Client: What is the target, and where is its site?

Consultant: It is a putative PIN-family toxin from a toxin-antitoxin system of unclassified Elusimicrobiota. The site spans helices and adjoining loops. All structures and binding outcomes here are computed, not measured.

Client: The target sequence is: MVRVVLDTNVFISMLLKSRNCLKIRETFLNNLFEVIISPNLMREFLLTVRKEKFKDIFSRREIENLIELINTDMALIIPEEKISICRDSADNIILECAAAGKADFIVTGDNDLLALKSFRKIRIITPINFLKIL

The starting antibody Fv is: VH: QVQLQQPGAELVRPGASVKLSCKASGYPSAFLYMNWFKQRPDQGLEWIGRIYAFLLLIHYNQKFKDKAILTVDRSSSTAYMQLSSLTSEDSAVYYCTRLGLKSFSRRGADYWGQGTSVTVSS VL: DVVMTQTPLSLPVSLGDQASISCRSSQTLLNSFGVTRLHWYLQKPGQSPKLLIYKVSNRASGVPDRFSGSGSGTDFTLKISRVEAEDLGVYFCSQQSPSSVTFGGGTKLEIK

Predicted complex (target, then binder):
């Protein structure tokens, strides 16, 4: 089973019923790939979905459903290694999660992460390229 | 392998309190999402509540809101449930559970403790 | 609260028979992400419940393929194609939402 870490924007896109993410969403719901998440990354996702621009999309009830989805349908892991190779601490949190979870891919649109191309045999790819693998 | 270790039995007096433990081992994140259930003889399972250890969030069944207090000690990977003002109605088996744990080698797994039998008698 | 109603309450069978257990919820179990958290458990005397089927139709690890689940919305079914002695016990359906977890009253599968 393919194991992936998603950056925040890809994570939100997978949960929305947008046209370009229907395949990612359906493949996830059918257990054909596994999302790896850490407590720090979960916090970042939850803070983002609570922002004012998502208020009409993610109601309180939908945030509760998201918390259940994370805790029961995703692989929640606790990283023990600190990684500091990126300037942005959010990018280092993604690398820490991916290393601890032994991810196959990091799926991101962030050019700073993409410039690494890989990290410890973990491939860093765009959502478009991830769709081609699915 | 994930294990949830509970003490086998507790004998307590009416009006007292008891603190039940549930030690998680075998998977580091198992205790971060913990549910508690009550089962009396010949009765179904009643959900007491759940704690999201890292989110500092607790959901209680309203029936148990004034009866149970859920906590977690992260350093020992142990979840606790304190039951207060005990009566004979509280005599039951109490389970801690990690519902829906995903792991890299298993899909759709639940982990249940063996249960703690609480007996309230004078 | 979501009420879960199981039928029958007792199901006497002969070994090798097919068994069917019904579970109905007081409201739809389909959530906003397209997930239906309806699960089936078997509890044997002196043991904790053991997961058989999760999210309507998915067999848990180690569960034989004679067990199958189906249904949607508010109506769900567990089937056992050929009952074996190890299948005897009490079966529960359960819904597991963020606000509550509720179980059906149970179905006792027993030899007649």

Numbering is sequential along each chain. Binder residues carry HC (heavy chain) or LC (light chain), and the rest are the target's. What does LC F33Y do?

Consultant: Computed binding goes down. This CDR-L1 ring leaves L15 and loses its backbone hydrogen bond to R25, though it now rests against R25 and L69. HC Y33, HC R50 and HC Y52 all lose interactions with E68, which may be the real cost.

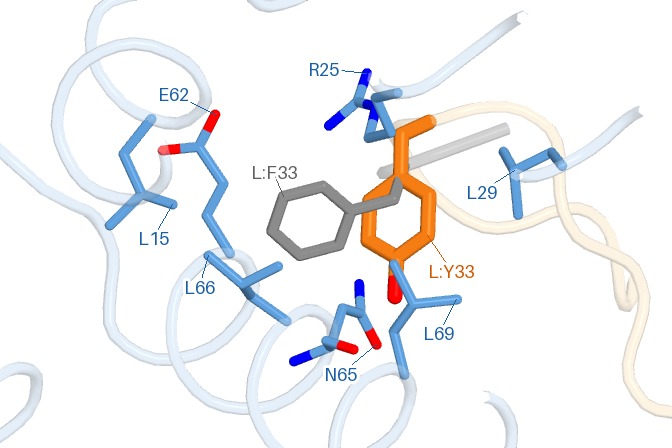
LC F33Y near target L15, R25 and L69, with the old side chain gray, the new orange and target residues blue. Each close-up shows one of several predicted models, with close polar atoms joined by dashes; the text counts only contacts that most of the models share.

Client: And HC S29W + HC F104Y + LC S32D?

Consultant: That variant is predicted to bind worse, and its pose shifts. HC W29 loses serine's hydrogen bond to the L76 backbone, HC Y104 keeps only I77, and LC D32 gives up a hydrogen bond to N65. Any of these could be responsible.

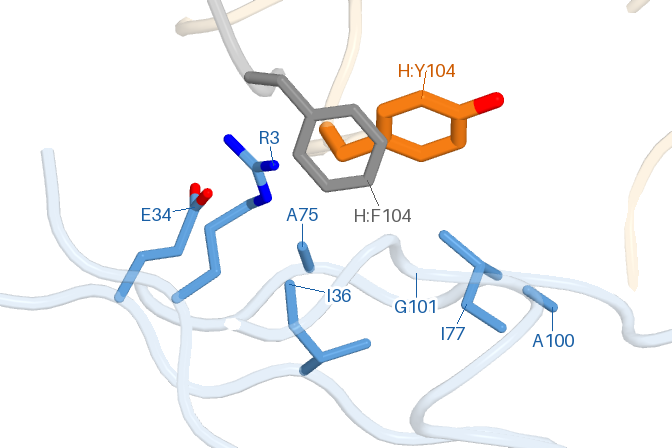
HC F104Y with target R3, I36 and I77.

Client: What about HC R50G + HC Y52V + HC F104I?

Consultant: Computed binding goes down sharply, and no reliable pose emerges. In CDR-H2, HC R50 forms a salt bridge with E68 and HC Y52 hydrogen-bonds to it. Glycine and valine can do neither, a plausible cause, although the CDR-H3 replacement may contribute.

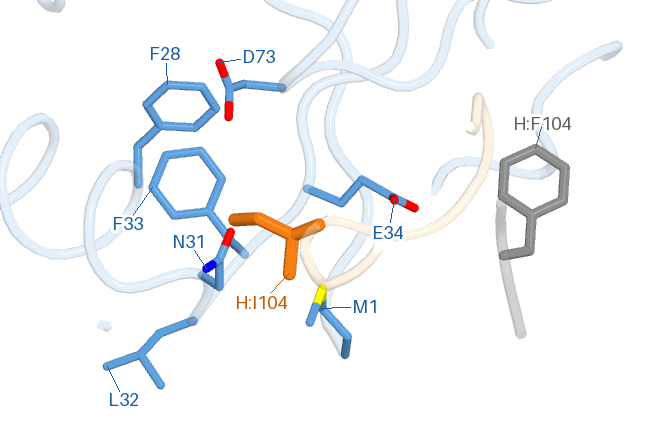
HC F104I laid onto the earlier design's pose, near target F28, E34 and D73.

Client: How does HC L55V + LC S32G + LC V35T fare?

Consultant: It scores below the current lead, still the starting design. HC L55 lies against nonpolar M42, L46 and I67, which the shorter valine scarcely reaches. LC G32 loses the N65 hydrogen bond. Closer contact between LC T35 and L29 apparently cannot compensate.

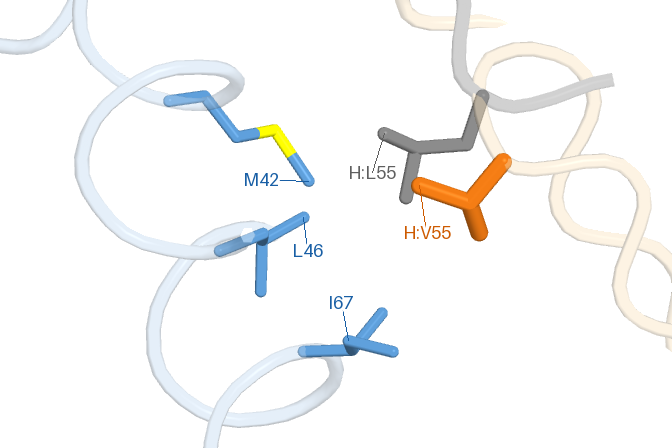
HC L55V with target M42, L46 and I67.

Client: And HC S29Y + HC Y52S + HC F104T?

Consultant: This one is predicted to bind worse. HC Y29 trades the L76 hydrogen bond for contact with P39, while HC S52 only grazes I67 and HC T104 only grazes I77 and G101. Small polar side chains probably cover these greasy surfaces poorly.

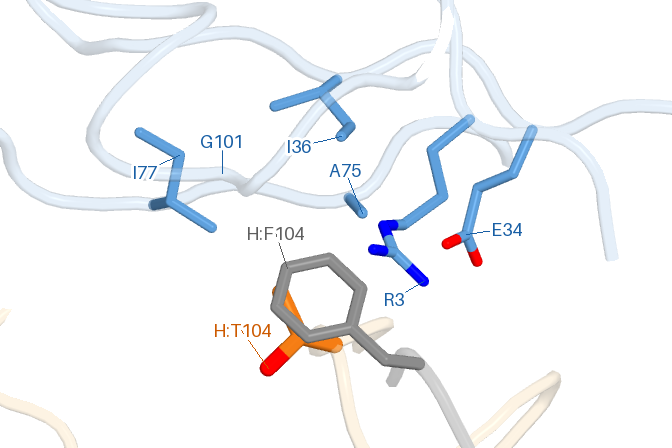
HC F104T with target I36, I77 and G101.

Client: What happens with HC Y33F + HC R98N + HC G100A?

Consultant: It scores far below the current lead, without a dependable pose. Phenylalanine lacks the hydroxyl that lets HC Y33 bond to E68, and asparagine may be too short to replace HC R98's bond to the N71 backbone. Alanine adds bulk near N71 and T72. Their effects cannot be separated.

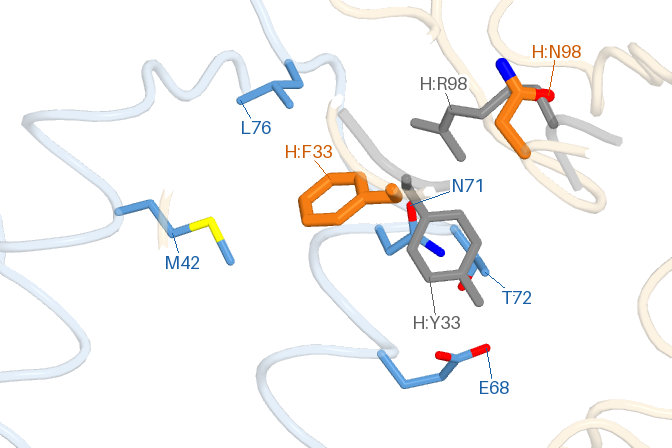
HC Y33F and HC R98N with target E68, N71 and T72.

Client: What of HC Y52F + HC L57I + HC F104P?

Consultant: Computed binding goes up, making this the current lead. HC F52 gives up the E68 hydrogen bond but adds M42 to I67 and N71. In CDR-H3, HC P104 exchanges R3 for A75 and keeps I36, I77 and G101. HC I57, like leucine, just brushes I67. A better nonpolar fit is plausible, but no single replacement can take the credit.

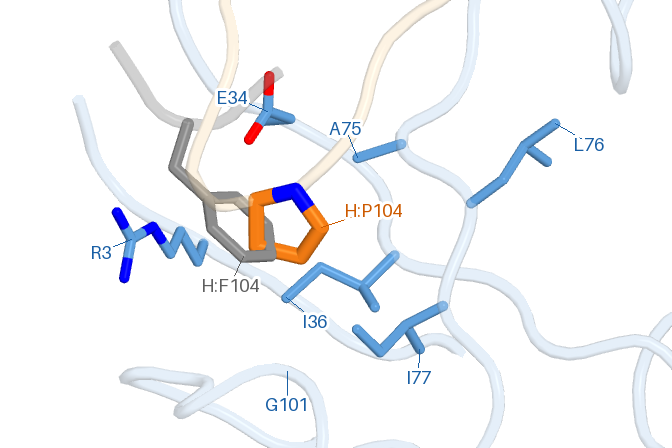
HC F104P with target I36, A75 and I77.

Client: From there, HC F52S + HC S103Y + LC F33G?

Consultant: The variant is predicted to bind worse. HC S52 holds no lasting contact, and LC G33 loses the ring that covers L15, F58 and L66. HC Y103 gains L76, but losing two aromatic rings likely outweighs that.

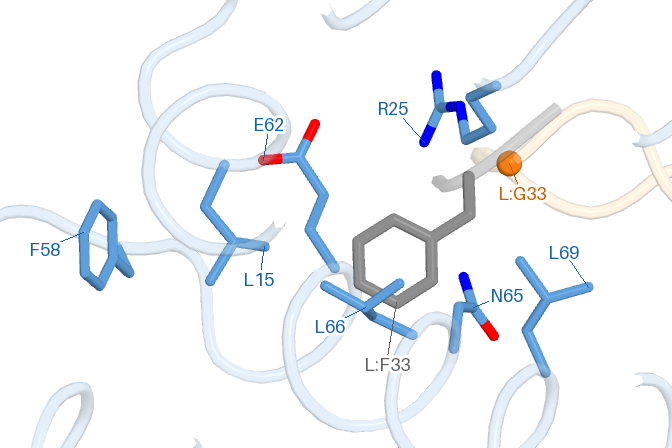
LC F33G with target L15, F58 and L66.

Client: And LC S97R alone?

Consultant: Computed binding is essentially unchanged, so the current lead stays. Arginine could pair with an acid, but at this CDR-L3 position it only skims E68, as serine does.

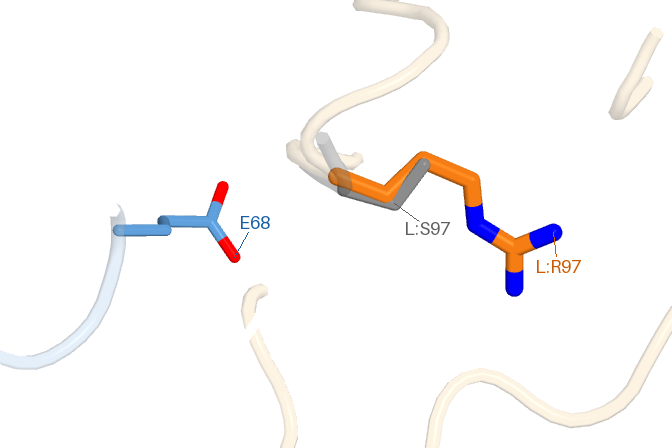
LC S97R beside target E68.

Client: What does HC F54Y do?

Consultant: It is predicted to bind better and becomes the current lead. The CDR-H2 ring moves from P39, M42 and R43 to L46. In CDR-H1, HC P28 picks up P39 and HC F31 shifts onto I37 and S38. The added hydroxyl shows no hydrogen bond, so the contacts do not clearly explain the gain.

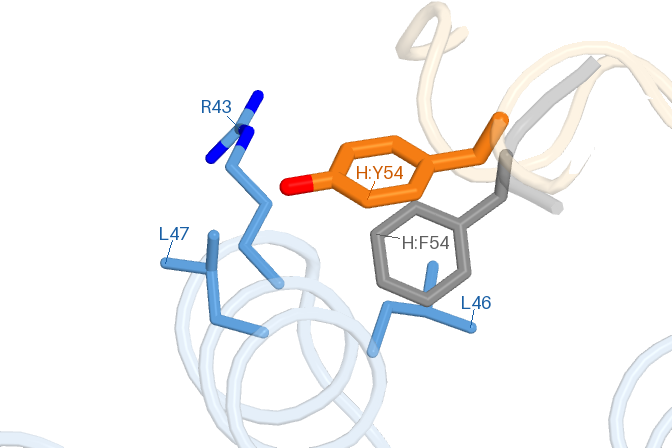
HC F54Y near target R43, L46 and L47, with the old binder laid onto the new pose.

Client: How about LC F33Y on this background?

Consultant: It scores about level with the current lead and is not kept. The ring retains L29 and swaps R25 for N65. This time the E68 contacts survive, suggesting that the replacement's cost depends on the surrounding pose.

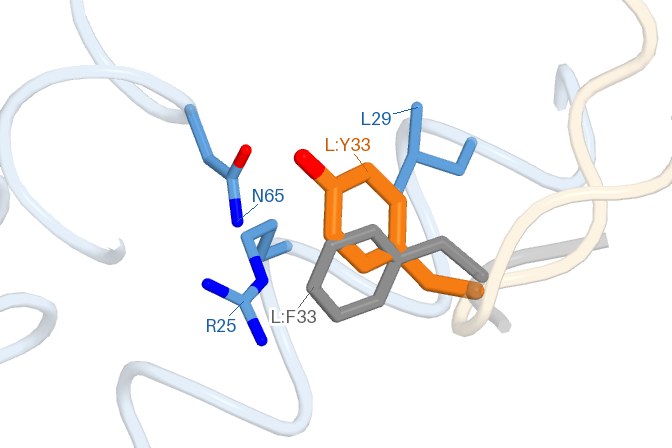
LC F33Y with target R25, L29 and N65.

Client: And HC L32I + HC Y33F + LC F33Y?

Consultant: Computed binding goes down. HC F33 keeps E68 but loses I67 and N71, while neither residue at HC 32 makes lasting contact. LC Y33 lies on L29 and L69. Since that replacement is neutral alone, suspicion falls on the CDR-H1 pair, especially the lost hydroxyl.

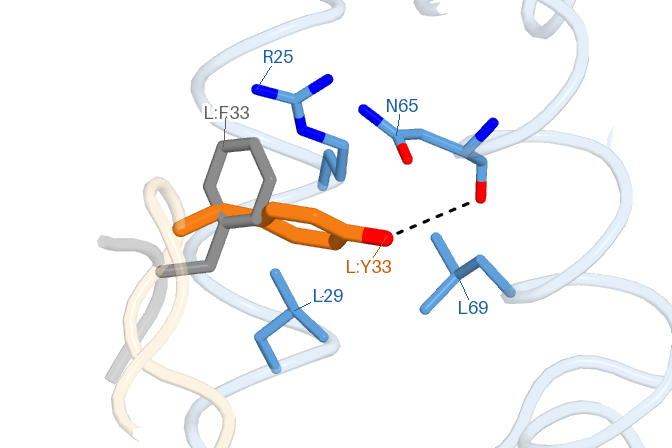
LC F33Y with target R25, L29 and L69.

Client: What about HC S103D?

Consultant: It is predicted to bind about as well, and the current lead stands. Like serine, aspartate sits at the fringe of A75 and L76, and it only just reaches E34, so its charge probably matters little.

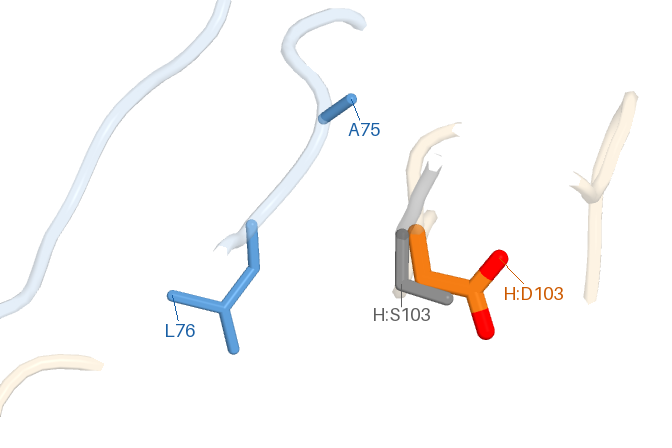
HC S103D near target A75 and L76.

Client: And HC A30T + HC Y33P + HC L101G?

Consultant: That scores far below the current lead. HC P33 retains only N71, losing I67 and E68, while HC T30 and HC G101 lose their predecessors' faint contacts. HC R50 regains its E68 salt bridge, to no avail. The missing tyrosine is a likely cause, though proline and glycine may also reshape the loops.

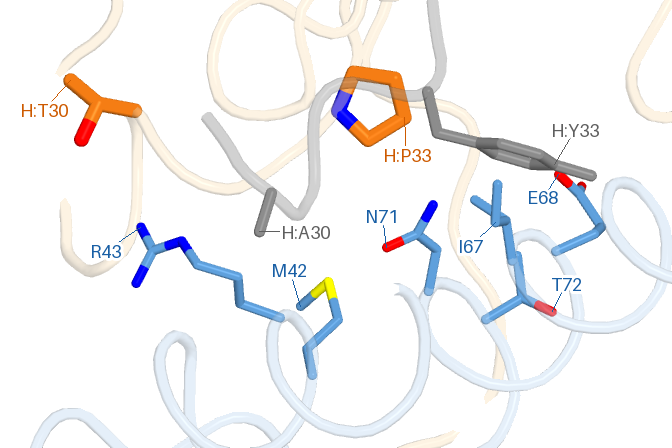
HC Y33P and HC A30T with target M42, I67, E68 and N71.

Client: Which design is best overall?

Consultant: The one carrying HC Y52F + HC L57I + HC F104P + HC F54Y, predicted to bind far better than the start, with a confidently modelled interface.

Its sequence is: VH: QVQLQQPGAELVRPGASVKLSCKASGYPSAFLYMNWFKQRPDQGLEWIGRIFAYLLIIHYNQKFKDKAILTVDRSSSTAYMQLSSLTSEDSAVYYCTRLGLKSPSRRGADYWGQGTSVTVSS VL: DVVMTQTPLSLPVSLGDQASISCRSSQTLLNSFGVTRLHWYLQKPGQSPKLLIYKVSNRASGVPDRFSGSGSGTDFTLKISRVEAEDLGVYFCSQQSPSSVTFGGGTKLEIK

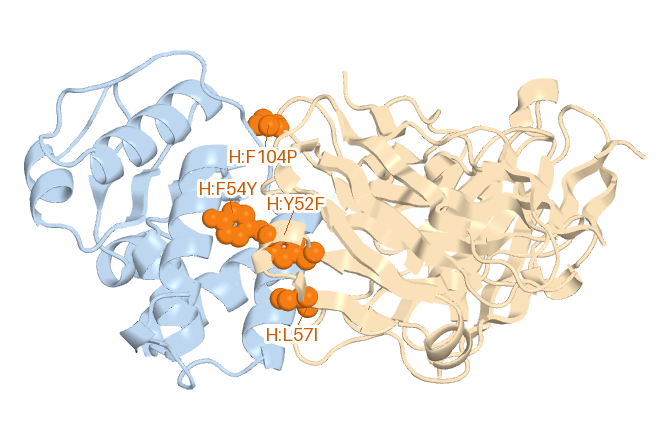
The final complex, with the target pale blue, the binder pale orange and side chains that differ from the start as orange spheres.

Client: What does this target want from a binder?

Consultant: The predictions favor substantial nonpolar or aromatic side chains over M42, L46 and I67, here HC F52, HC Y54 and HC L55. HC P28, HC F31 and HC P104 cover the loops around I37 and A75 to I78, and LC F33 covers R25 and L29.

Polar partners suit the stretch from E64 to D73. HC H59 hydrogen-bonds to E64 and HC R98 to N71, LC R37 pairs with E68 and D73, and LC K55 with D73. Tyrosine appears preferred at HC 33, against I67, E68 and N71.

The predictions argue against shrinking HC 52, HC 55 or LC 33, or replacing HC Y33, though that evidence comes from combined replacements. Adding charge at LC 97 or HC 103 brings no predicted gain.